Helical minibinder variants against a bacterial BON domain-containing protein

The starting design is a 91-residue minibinder that lays its second and fourth helices against the target, a bacterial BON domain-containing protein. All structures and binding outcomes here come from prediction, and none has been measured.

Target sequence: MTETTRDRSSDPSRYEIRISGRLAPRWVAWFDGMTLTTAGDGTTVLAGPVADQAALHGVLARIRDLGLPLVSVTRLDADPPRSSSRPR

Starting binder sequence: SEEEEKEFFELYDKIAEEVGYEDEEVERIAKEYAKKARRMAYAVYKMYPGEGLTMRRSIRLYLEHLKENAKSKSLSEINLDFLNYMAELHQ

Modelled complex:
Amino acid sequence: MTETTRDRSSDPSRYEIRISGRLAPRWVAWFDGMTLTTAGDGTTVLAGPVADQAALHGVLARIRDLGLPLVSVTRLDADPPRSSSRPR
Amino acid sequence: SEEEEKEFFELYDKIAEEVGYEDEEVERIAKEYAKKARRMAYAVYKMYPGEGLTMRRSIRLYLEHLKENAKSKSLSEINLDFLNYMAELHQ
């Protein structure tokens, strides 16, 4: 018996959404459940869990409605498994 | 609300007509962007955490930023600059 307790309907994906330029941290409240970090290169990173594809589109629509300069959208929890799992 | 949003958009269009533009290129850009611009301005008005921000003042502040930057910046850059300006305006 595998003990994998996967709940596919409740496995939120984490996303990183990058905006060109610095957005003041006060506006993080517009993006419920996300954190806002200003990178040293002057970009802004919104990161956090996004419940489903409809929620992702909601975040992107907020960025669109504010006219923010979107750079990238990256899903963070899609790392492939490492091939090395056997110690010698 | 829907009624508040309609009131804001109507006021935005009225003030945009009143402001005047010294540069015909800026005026053309502002008219081209008007639909997106008023939606962004409304979003900022609704999200602004400070007190004392009226619809009219929010709209005038945004239109001044648009006018100053339309020839040198994209709408996205203008909007980002405006959000940062508004965050500083609130104490």

On binder helix 2, Arg39, Met40, Ala43 and Met47 cover target Asp65, Leu66, Trp27 and Trp30. On helix 4, Leu80 and Leu83 share a nonpolar patch around target Leu23 and Leu68, while Ser76, Asn79 and Asn84 hydrogen bond to the target backbone. Each design is made from, and compared with, the best one so far, called the incumbent.

1. Binder His90 to Asp changes a helix 4 residue that lies against target Arg26 and hydrogen bonds to it. The Asp form is predicted to grip the target about as tightly, so the start remains the incumbent. Asp90 only grazes Arg26, and no salt bridge forms despite the opposite charges. The histidine contact probably contributes little.

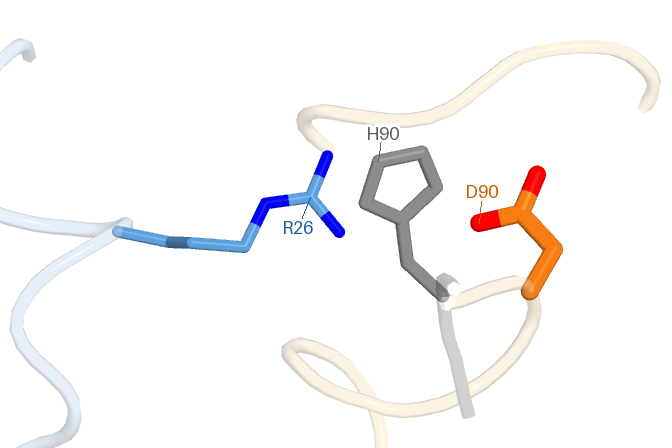
Binder His90 to Asp beside target Arg26, with the old side chain gray, the new one orange and the target blue. Each close-up shows one of several predicted models, with close polar atoms joined by dashes; the discussion ignores those that don't recur across predictions.

2. Binder Leu83 to Lys replaces a helix 4 side chain nestled among target Leu23, Trp27 and Leu68. The mutation leaves the predicted hold far looser. No reliable placement of the binder emerges, so there are no new contacts to read. The likely cause is the cost of burying a charge among nonpolar groups.

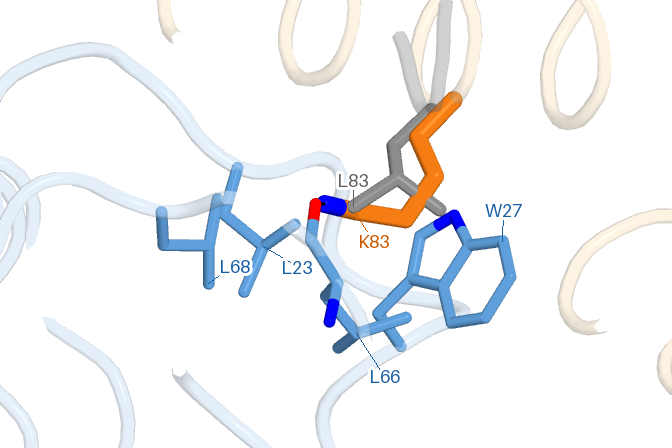
Binder Leu83 to Lys, with target Leu23, Trp27, Leu66 and Leu68.

3. Binder Ser76 to Leu alters a helix 4 residue that touches target Pro69 and hydrogen bonds to the backbone of Gly67. By prediction, this design binds worse. Leu76 still meets Pro69 but has no hydroxyl for the bond. That bond also disappears in design 1 at no evident cost, so the extra bulk beside the target loop may matter more.

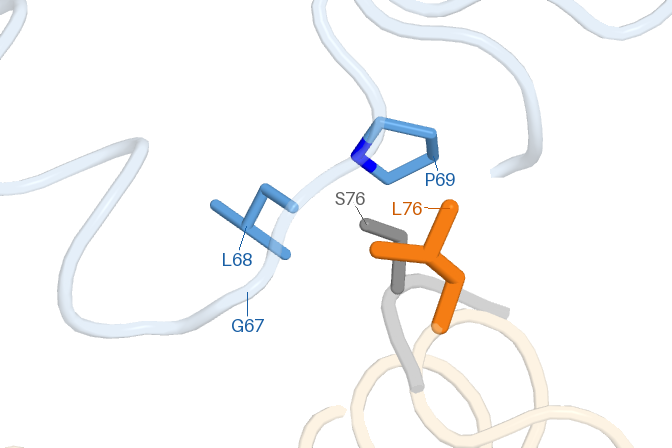
Binder Ser76 to Leu, with target Gly67, Leu68 and Pro69.

4. Binder Asn79 to Asp swaps the helix 4 amide that hydrogen bonds to the backbone of target Leu66. When this is modeled, the complex is destabilized. Asp79 only brushes target Leu66 and Gly67, and binder Ser76 loses its hydrogen bond too. Aspartate has a similar shape but cannot donate a hydrogen bond, and its charge probably sits poorly near backbone carbonyls.

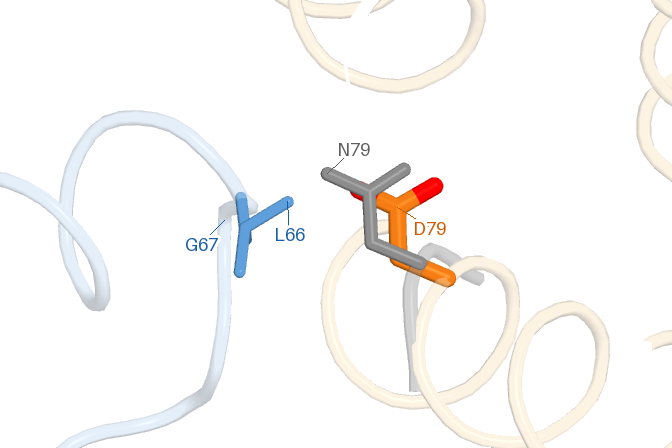
Binder Asn79 to Asp, with target Leu66 and Gly67.

5. Binder Leu80 to Thr changes a helix 4 residue that spans target Gly21, Arg22, Leu23, Leu68 and Pro69. With threonine, predicted binding weakens. Thr80 reaches only Gly21 and Arg22, which suggests that it is too short and polar to cover the nonpolar patch.

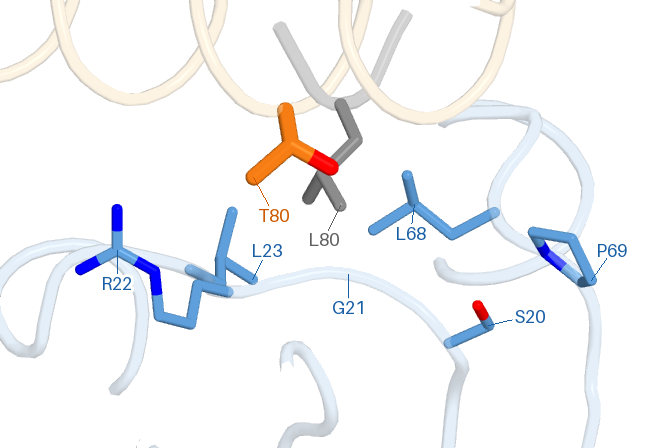
Binder Leu80 to Thr, with target Ser20 through Leu23, Leu68 and Pro69.

6. Binder Leu80 to Tyr puts an aromatic ring where the same leucine bridges the target loops. The Tyr form is predicted to grip less tightly. Tyr80 keeps most of the old contacts and hydrogen bonds to the backbone of target Ser20, but it leaves Pro69, and binder Ser76 loses its bond to target Gly67. Taken with threonine, this suggests that the site favors the size and nonpolar character of leucine.

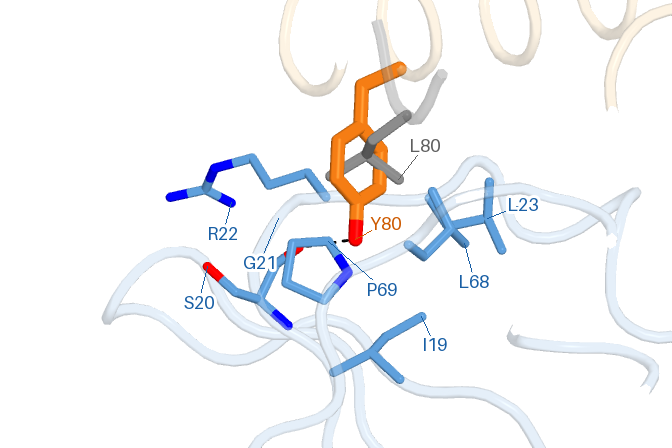
Binder Leu80 to Tyr, with target Ile19 through Leu23, Leu68 and Pro69.

7. Binder Asn84 to Tyr replaces a helix 4 amide that hydrogen bonds to the backbone of target Arg22 and Ala24. The computed hold stays about as it was, and the start is still the incumbent. Tyr84 lies along Arg22 and hydrogen bonds to it, while binder helix 2 gains contacts with target Arg26 and Trp27. The gains and losses plausibly offset each other.

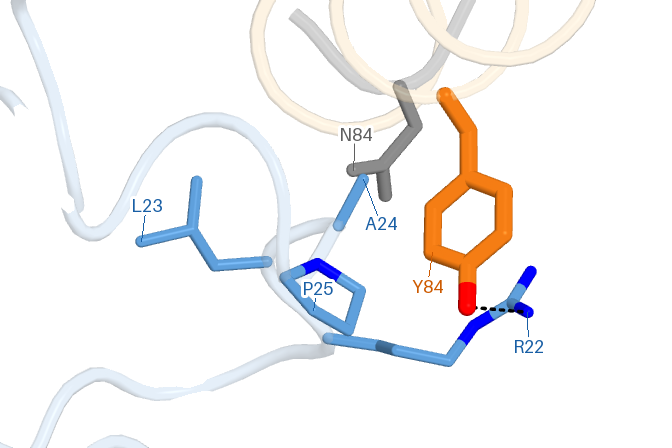
Binder Asn84 to Tyr, with target Arg22, Leu23, Ala24 and Pro25.

8. Binder Ser72 to Thr adds a methyl group to a loop residue that makes no lasting contact with the target. This design is predicted to bind better and becomes the incumbent. Thr72 also stays off the target, and binder Met47 loses its contact with target Trp27. The contacts do not explain the gain, although a branched side chain might steady the loop before helix 4.

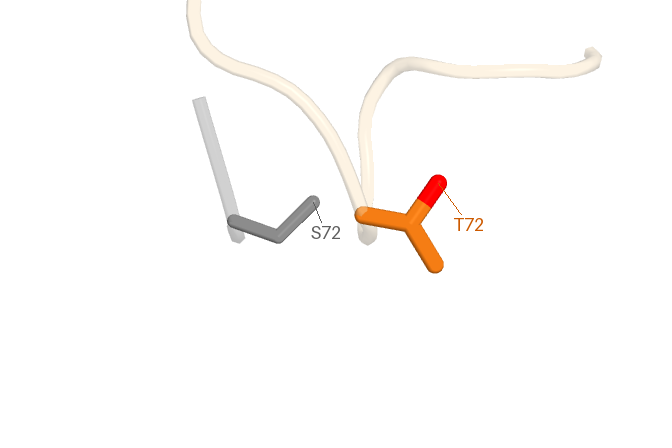
Binder Ser72 to Thr, with no target residue near enough to draw.

9. Binder Ile15 to Glu, made with Thr72 in place, changes a helix 1 residue outside the interface. In the model, the complex is destabilized. Glu15 does not engage the target either, but the backbone of binder Ala87 loses its hydrogen bond to target Arg26. A charge in place of a nonpolar side chain may disturb how the binder's own helices fit together.

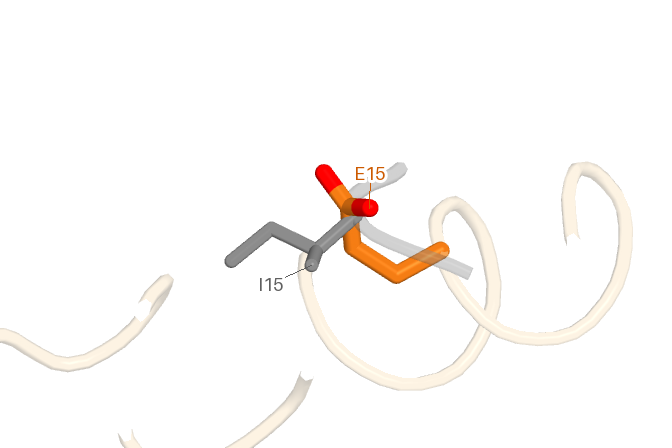
Binder Ile15 to Glu, with no target residue near enough to draw.

10. Binder Pro49 to Lys changes the loop after helix 2, where proline rests against target Arg26. With lysine, predicted binding improves greatly, and the new incumbent carries both Lys49 and Thr72. Lys49 has no persistent target contact, but the interface shifts. Binder Arg39 forms a salt bridge with target Asp65 while nearing the like-charged Arg64. Binder Ser76 and Asn79 lose their hydrogen bonds, and Leu80 leaves target Pro69. Removing the rigid proline may let the binder settle differently, though the contacts alone do not account for so large a gain.

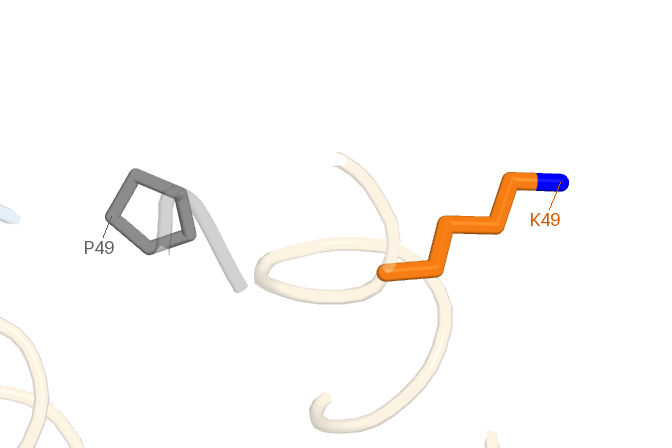
Binder Pro49 to Lys, with the old binder laid onto the new pose and no target residue near enough to draw.

11. Binder Tyr62 to Phe removes a hydroxyl from a helix 3 residue that stands apart from the target. The Phe form is predicted to grip more tightly, so Phe62 joins Lys49 and Thr72 in the incumbent. It too lies outside the interface. Binder Met40 gains a hydrogen bond to target Asp65, backbone to backbone, and binder Asn79 now bonds to the backbone of target Gly67. The Arg39 salt bridge is lost, as are contacts from binder Lys46 and Met47 to target Trp30. The benefit is presumably indirect, perhaps through better packing within the binder.

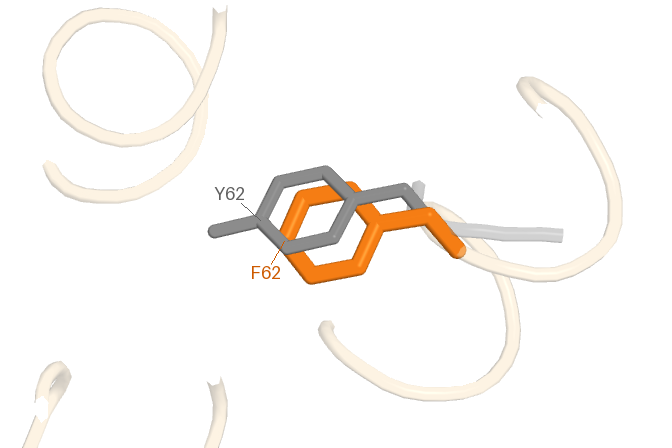
Binder Tyr62 to Phe, with no target residue near enough to draw.

12. Binder Leu83 to Phe enlarges the side chain now seated among target Leu23, Trp27, Leu66 and Leu68. This leaves the predicted hold far looser than the incumbent's. Phe83 touches the same residues, but binder Met40 and Asn79 lose their new hydrogen bonds. The ring may wedge the surfaces apart. Since lysine also fares badly, this pocket seems to select for both shape and nonpolar chemistry.

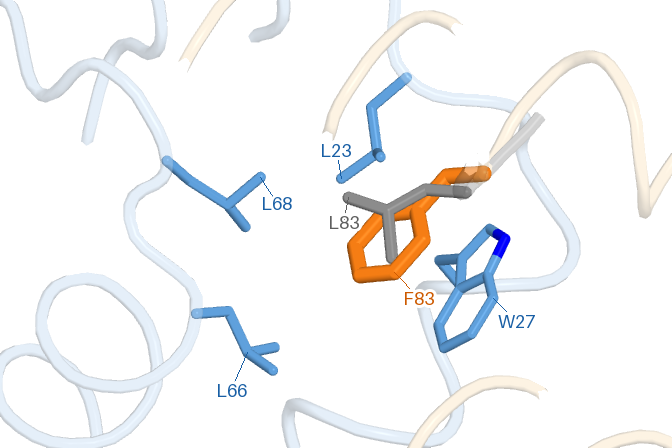
Binder Leu83 to Phe, with target Leu23, Trp27, Leu66 and Leu68.

13. Binder Tyr48 to Phe takes the hydroxyl off a helix 2 ring that leans on target Trp27. By prediction, the design binds much the same, and the incumbent keeps Tyr48. Phe48 retains Trp27 and also touches target Arg26, suggesting that the hydroxyl is dispensable.

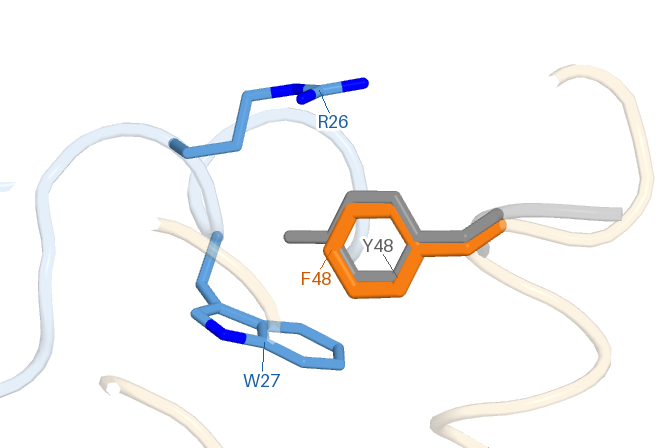
Binder Tyr48 to Phe, with target Arg26 and Trp27.

14. Binder Met47 to Tyr replaces a helix 2 side chain lying across target Arg26, Trp27 and Ala29. When this is modeled, the complex is strongly destabilized. Tyr47 keeps Arg26 and Trp27 but loses Ala29. Hydrogen bonds appear elsewhere, yet binder Val44 leaves Trp27, binder Glu51 loses its salt bridge to Arg26, and the Met40 backbone bond breaks. A rigid ring probably cannot follow this surface as flexible methionine does.

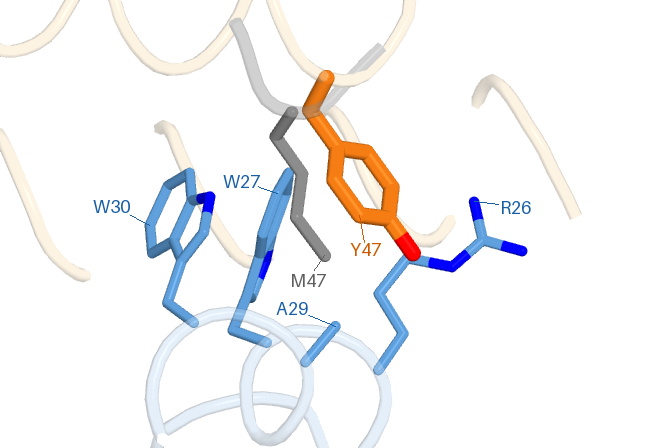
Binder Met47 to Tyr, with target Arg26, Trp27, Ala29 and Trp30.

15. Binder Val44 to Leu lengthens a helix 2 side chain that touches target Trp27. With leucine, predicted binding weakens sharply. Leu44 still meets Trp27, and binder Met47 gains a contact with target Trp30, so the contacts do not explain the loss. One possibility is that the space beside Trp27 is too tight for the longer side chain.

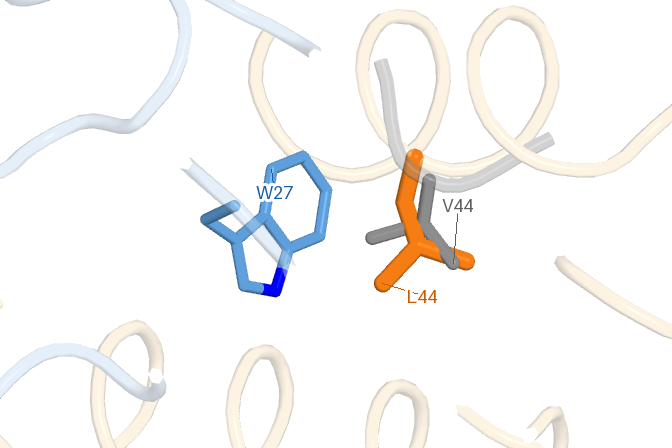
Binder Val44 to Leu, with target Trp27.

16. Binder Met47 to Lys puts a charged, flexible chain where methionine meets target Arg26, Trp27 and Ala29. The Lys form is predicted to grip less tightly. Lys47 touches target Trp27 and Trp30 and hydrogen bonds to the backbone of Arg26, but binder Tyr48 parts from Trp27 and binder Ala87 from Arg26. Flexibility may explain why lysine costs less than tyrosine, while its charge likely suits the neighboring arginine poorly.

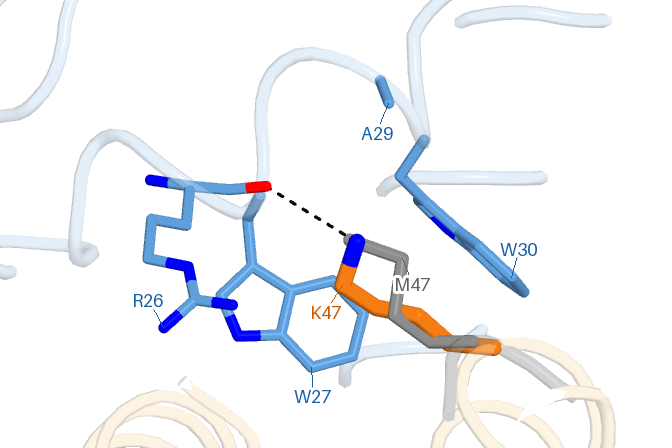
Binder Met47 to Lys, with target Arg26, Trp27, Ala29 and Trp30.

The best overall is design 11, which combines Pro49 to Lys, Tyr62 to Phe and Ser72 to Thr. It is predicted to bind far better than the start, and its interface is modeled with confidence.

Final binder sequence: SEEEEKEFFELYDKIAEEVGYEDEEVERIAKEYAKKARRMAYAVYKMYKGEGLTMRRSIRLFLEHLKENAKTKSLSEINLDFLNYMAELHQ

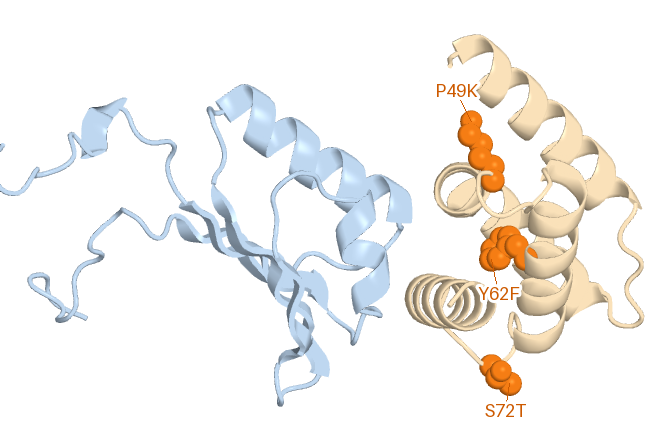
The final complex, with the target pale blue, the binder pale orange and the side chains that differ from the start as orange spheres.

Against this target, the predictions favor closely fitted nonpolar side chains over target Leu23, Trp27, Leu66 and Leu68. On the binder, that means leucine at 80 and 83, valine at 44 and flexible methionine at 47. Beside the target backbone around Gly67, they favor a small serine at binder position 76 and a neutral hydrogen bond donor, asparagine, at 79. Binder positions 48, 84 and 90 each tolerate the one replacement tried.

The predictions disfavor bulkier side chains at binder positions 44, 47, 76, 80 and 83, a short polar one at 80, lysine at 47 or 83, and an acidic residue at 15 or 79. All the predicted gains come from Lys49, Phe62 and Thr72, none of which keeps a steady hold on the target. The favored approach is therefore to preserve the nonpolar center of the interface and refine the loops and helix that support it.